The binder covers a patch of a bacterial FCP1 homology domain-containing protein where short helical stretches meet loops, mixing hydrophobic side chains with amides and arginines.

Target: MQTIELSPLSKAWLIDIDGTIFQHNGYLNGADQLLPGVAEFFNDLPSTDKIILLTARRQQFKDSTLAALTHHGIRYDSVLFDMPLGERILINDTKPSGLQTAYAINVARDAGLGQISAALKIVDK

Starting nanobody: EVQLVESGGGTVQPGGSLRLSCEVSGTDFKILFNGWDRQAPGKQRELVATIHTGGNTYYADSVKGRFAISRDKDKNTVYLEMNNLKPEDTAVYYCDVFEKDIPDDEDRYSWGQGTQVTVSS

Here is the predicted structure of the unmutated complex.
Amino acid sequence: MQTIELSPLSKAWLIDIDGTIFQHNGYLNGADQLLPGVAEFFNDLPSTDKIILLTARRQQFKDSTLAALTHHGIRYDSVLFDMPLGERILINDTKPSGLQTAYAINVARDAGLGQISAALKIVDK
Amino acid sequence: EVQLVESGGGTVQPGGSLRLSCEVSGTDFKILFNGWDRQAPGKQRELVATIHTGGNTYYADSVKGRFAISRDKDKNTVYLEMNNLKPEDTAVYYCDVFEKDIPDDEDRYSWGQGTQVTVSS
């Protein structure tokens, strides 16, 4: 994974749940299991950053999902349930300076976030 | 290529009852959940009820005690028995299925075309 250079501006993080922070489909077979490097990734995010979690989990799993997030110490500002199973597409405008303002990162299912943490660099722009 | 055919909708007076049916065909994979959603005019689609292949059920608060979901595995058919119907239950009702353990670790939701339920005097 190549280095991703980000500005120091406060960010909005849009993060999937199943296969990204919790083991894929763990909630269907038992309890949610936190993936490697996820706790570290979330702990390193500045308090001024917004975190929105996205999940295809239906409303019947809302209470158990929120409880699992709390149990594992995962910070978030919002959780969007009932998301469709297809692509998640972010559209944003580029700054006149050329600063990229939209990133899309696909991680390997159940790999956790350690490689993402290592690839992100804050640069003074 | 899952196909879902809903039936049993119609018009009833408040306090009446209806039974919706959904026949599921065209799947080679195990269905983990069967369910019903509904959408009233100008409202967002909402989950009404689900039944797990093991028999456990879920109901939205607005329908608890009035609706019952069941499944006939031999006919691959899911039912929604709706009792004590109210005007606010007026909606298009959609059958859905969730399949897991599809090759390549894919999950799949499928849903039907819907059946209209109208509760009016």

All structures and outcomes here are model predictions, untested by experiment. Numbering is sequential along each chain, and replacements are always in the binder. Each mutant is built from and compared with the baseline, the best design so far.

Problem. How does F33Y/R108S, in CDR1 and CDR3, fare?

Solution. It ranks lower. Binder Phe33 packs on target Phe61, while binder Arg108 only grazes target Leu85. The mutant cannot be placed reliably, so the added hydroxyl and lost charge cannot be judged separately.

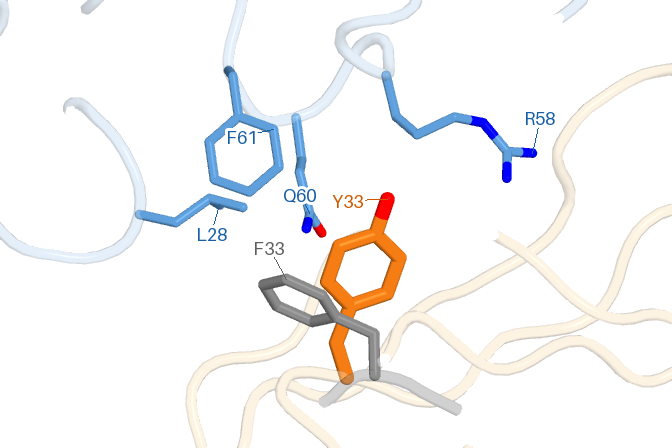
F33Y near target Leu28, Arg58, Gln60 and Phe61, with the old side chain gray, the new orange and the target blue. Here and below, any dashes link polar atoms that lie close in one sampled model; the text follows the consensus of the predictions, so the two can differ.

Problem. What does K100H/D105Y do in CDR3?

Solution. Computed binding goes down, and the pose is uncertain. Lys100 hydrogen-bonds to target Asn29, and Asp105 holds target Arg109 by a salt bridge and a backbone hydrogen bond. Tyrosine cannot supply that negative charge, a plausible cost.

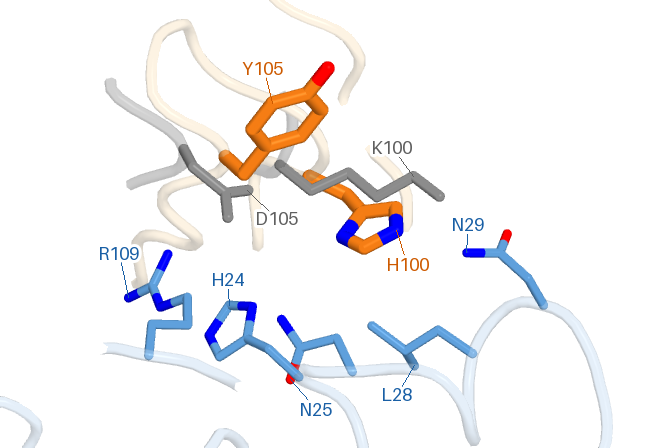
K100H/D105Y near target Asn25, Asn29 and Arg109.

Problem. What follows from F33L/Y58V, in CDR1 and CDR2?

Solution. It is predicted to be deleterious. The binder's Phe33 and Tyr58 rest on target Phe61 and Gln60, respectively. Smaller side chains may cover them less well, though no dependable pose shows this.

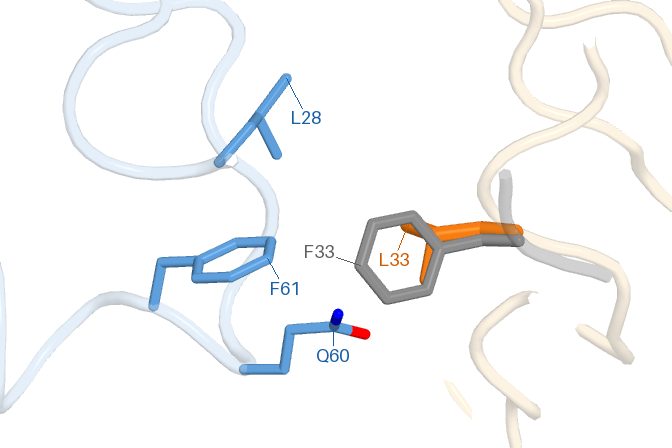
F33L overlaid on the baseline pose, near target Leu28, Gln60 and Phe61.

Problem. How does P103D/D107N, in CDR3, compare?

Solution. It ranks higher and becomes the baseline. Position 103 has no steady contact before or after, and Asn107 keeps the aspartate's hydrogen bond to target Asn25. Binder Asp105 moves from target Arg109 to His24 and Asn25, while binder Leu32 loses its packing on target Leu28. The loop may settle differently, but neither replacement can claim the gain alone.

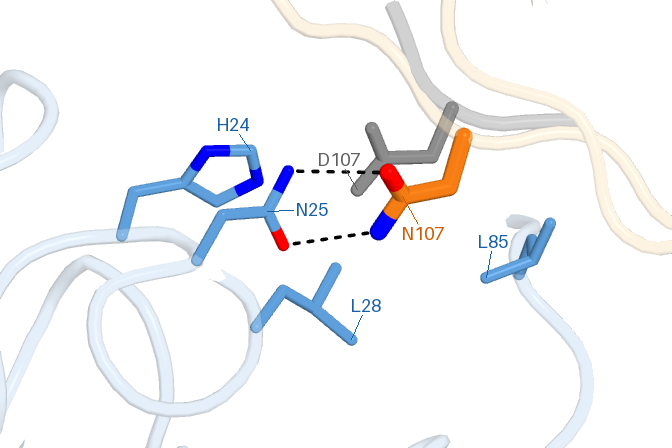
D107N near target His24, Asn25, Leu28 and Leu85.

Problem. What is the effect of Y58T/D105W?

Solution. The mutant is far less likely to bind, by the model, and has no reliable pose. Threonine offers less surface to target Gln60, and bulky tryptophan probably cannot reproduce Asp105's hydrogen bonding to target Asn25.

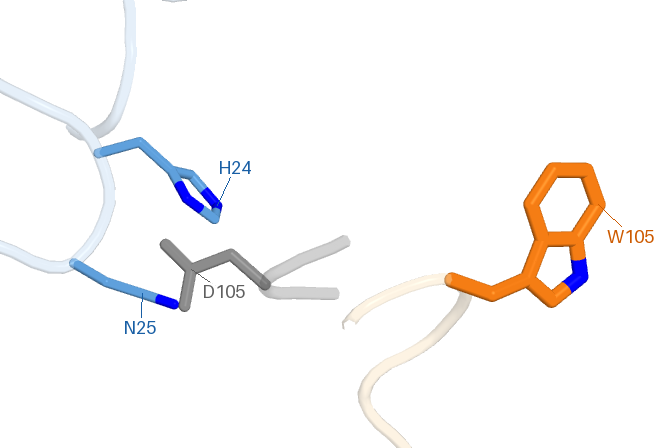
D105W overlaid on the baseline pose, near target His24 and Asn25.

Problem. Where does F33R/R108S rank?

Solution. Far lower, with its placement unresolved. Arginine puts a charge where Phe33 meets the nonpolar ring of target Phe61, a likely mismatch. Losing Arg108, at the edge of target Leu85, may also contribute.

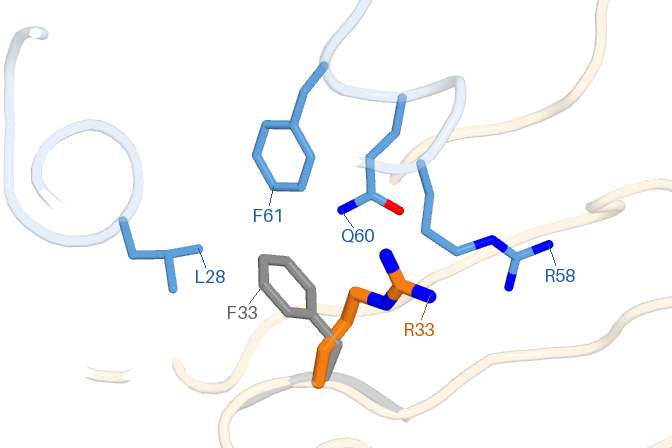
F33R overlaid on the baseline pose, near target Leu28, Arg58, Gln60 and Phe61.

Problem. What happens with L32Y/D104Q, in CDR1 and CDR3?

Solution. Predicted binding falls. Leu32 only brushes target Leu28, as Asp104 does target Arg109. These faint contacts do not explain the loss, and the mutant's pose is unclear.

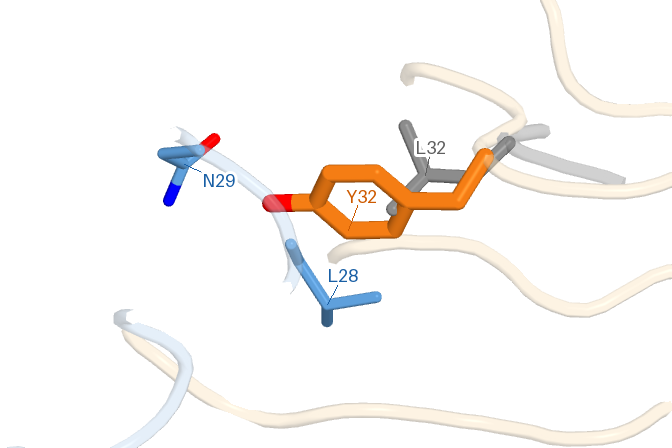
L32Y near target Leu28 and Asn29.

Problem. How does the model judge Y58D/N107V?

Solution. It is predicted to be strongly deleterious. Aspartate replaces the ring lying on target Gln60, and valine's side chain cannot make Asn107's hydrogen bond to target Asn25. Either could explain why no convincing pose emerges.

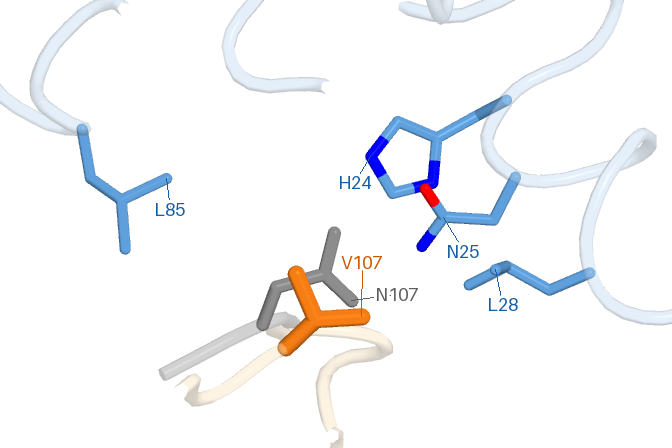
N107V near target His24, Asn25, Leu28 and Leu85.

Problem. What does Y58L/D105G change?

Solution. Computed binding drops sharply, leaving no trustworthy pose. Glycine removes the side chain that meets target His24 and Asn25 and may loosen CDR3. Leucine may also fit target Gln60 less well than tyrosine does.

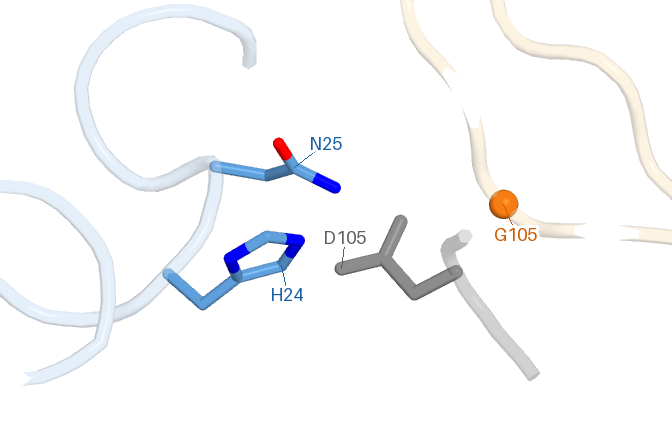
D105G near target His24 and Asn25.

Problem. How does F98L/K100Q, in CDR3, fare?

Solution. It ranks lower and cannot be positioned with confidence. Phe98 packs on target Leu28, whereas Lys100 now only skims target Asn25 and Asn29. The lost ring is the likelier cause, although it is not tested alone.

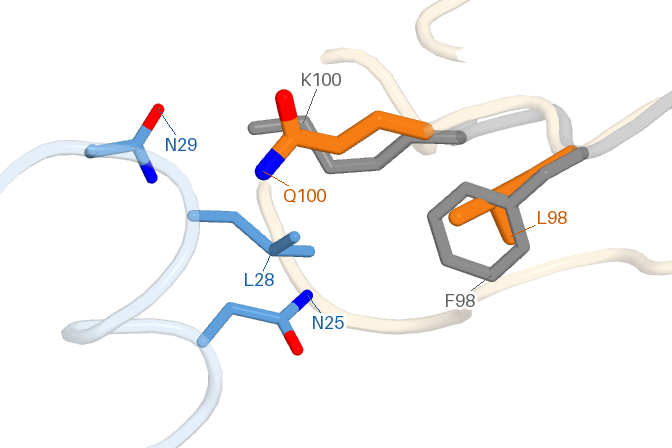
F98L/K100Q near target Asn25, Leu28 and Asn29.

Problem. What comes of F33S/Y109Q?

Solution. The model finds binding much less likely and settles on no pose. Binder Phe33 covers target Phe61, and binder Tyr109, in CDR3, lies on target Arg58 and Leu85. Smaller polar residues probably give up packing at both sites.

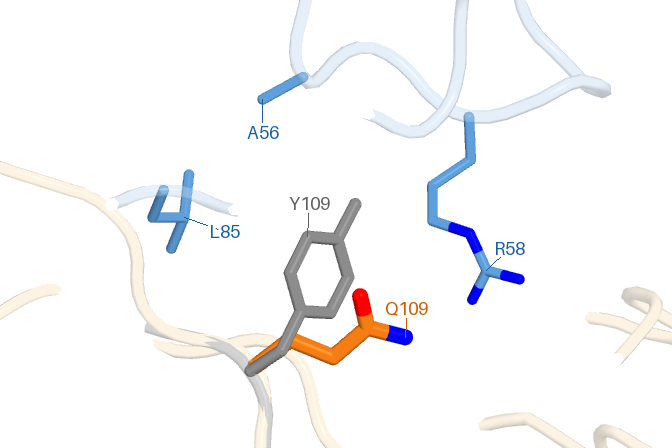
Y109Q overlaid on the baseline pose, near target Ala56, Arg58 and Leu85.

Problem. How does F33Y/D105S compare?

Solution. It ranks lower. Tyr33 keeps target Phe61 and adds Gln60, but Ser105 trades target His24 and Asn25 for a backbone hydrogen bond to Arg109. Binder Glu106 loses its salt bridge to that arginine. New hydrogen bonds from binder Lys100 to target Asn29, and from binder Asp104 to target Asn25 and Asn29, apparently do not compensate.

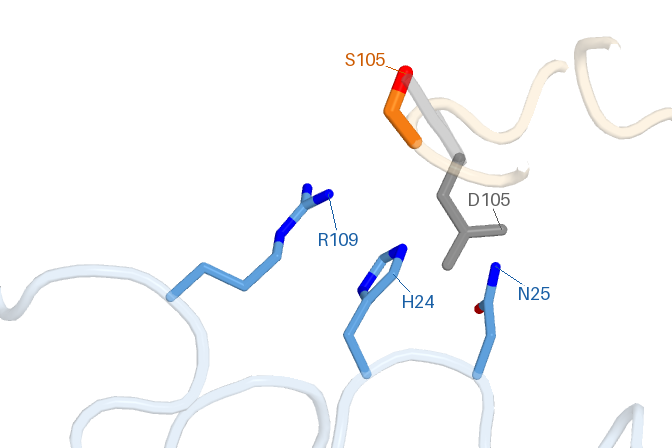
D105S near target His24, Asn25 and Arg109.

Problem. What does H52L/G54T do in CDR2?

Solution. It is predicted to be beneficial and is carried forward. Neither old residue has a steady contact; now Leu52 packs on target Phe61 and Thr54 grazes target Leu28. Binder Leu32 and Phe33 gain packing on Leu28, and framework Leu47 on target Gln60. Wider hydrophobic contact plausibly outweighs Asp105 releasing target His24 and Asn25.

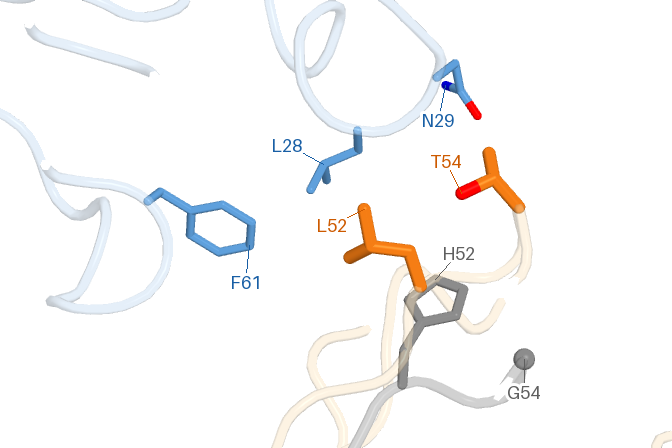
H52L/G54T near target Leu28, Asn29 and Phe61.

Problem. Where does Y58W/N107K rank?

Solution. Much lower, without a credible pose. Tryptophan may be too bulky against target Gln60. Lysine, long and positive, may fail to replace Asn107's hydrogen bond to target Asn25.

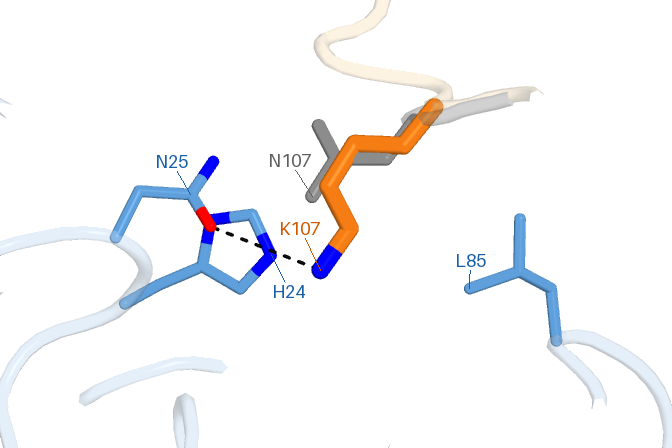
N107K near target His24, Asn25 and Leu85.

Problem. What is the effect of Y58I/K100Q?

Solution. It is predicted to be about neutral, so the baseline stays. Ile58 keeps tyrosine's packing on target Gln60 and also reaches Phe61, so a ring is not essential here. Gln100, like the lysine, makes only glancing contacts around target Asn25.

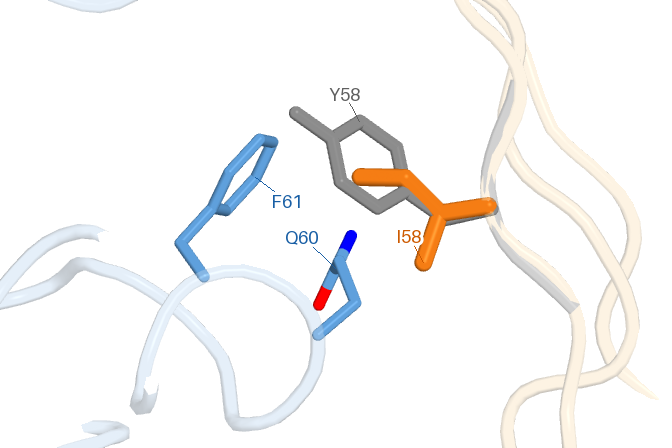
Y58I near target Gln60 and Phe61.

Problem. What follows from F33G/E106Y?

Solution. Computed binding goes down steeply, and the placement is uncertain. Glycine removes the ring spanning target Leu28 and Phe61, while tyrosine cannot form Glu106's salt bridge to target Arg109. Both losses could matter.

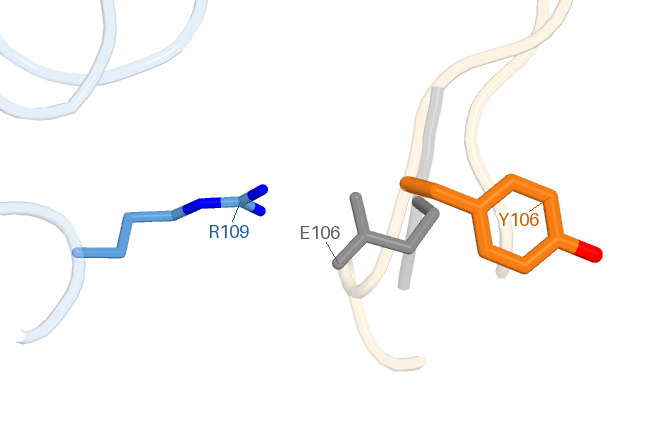
E106Y near target Arg109.

Problem. How does F33Y/E99V fare?

Solution. It ranks higher and is kept. Tyr33 preserves the packing on target Leu28 and Phe61, and binder Tyr109 gains packing on target Leu85. Position 99, in CDR3, has no steady contact either way, so any effect is presumably indirect. Both earlier mutants with F33Y rank lower, so the tyrosine alone cannot be credited.

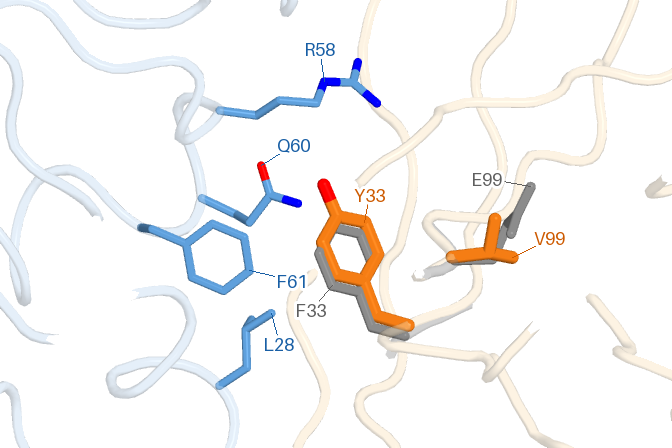
F33Y/E99V near target Leu28, Arg58, Gln60 and Phe61.

The best design overall carries F33Y/H52L/G54T/E99V/P103D/D107N. It ranks far above the start, with a moderately confident predicted interface.

Final nanobody: EVQLVESGGGTVQPGGSLRLSCEVSGTDFKILYNGWDRQAPGKQRELVATILTTGNTYYADSVKGRFAISRDKDKNTVYLEMNNLKPEDTAVYYCDVFVKDIDDDENRYSWGQGTQVTVSS

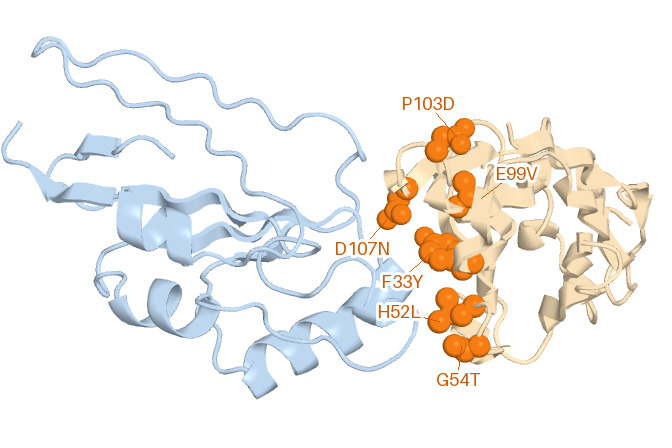
The final complex, with the target pale blue, the binder pale orange and side chains that differ from the start as orange spheres.

The predictions favor hydrophobic cover for target Leu28, Phe61 and Leu85, supplied by binder Leu32, Leu52 and rings at 33, 98 and 109. Target Gln60 takes a hydrogen bond from binder Thr50 and packing from Leu47 and position 58, where tyrosine or isoleucine serves.

They also favor acids opposite the target's arginines: binder Asp37 and Asp96, never varied, for Arg58, and binder Asp105 and Glu106 for Arg109, which Asp105 engages again in the final design. Target Asn25 suits a compact hydrogen-bonding partner such as binder Asn107.

By the model, avoid nonaromatic residues at binder 33, shrinking the rings at 98 or 109, removing the acids at 105 or 106, valine or lysine at 107, and valine, threonine, aspartate, leucine or tryptophan at 58. Because every replacement comes paired with another, these preferences remain inferences.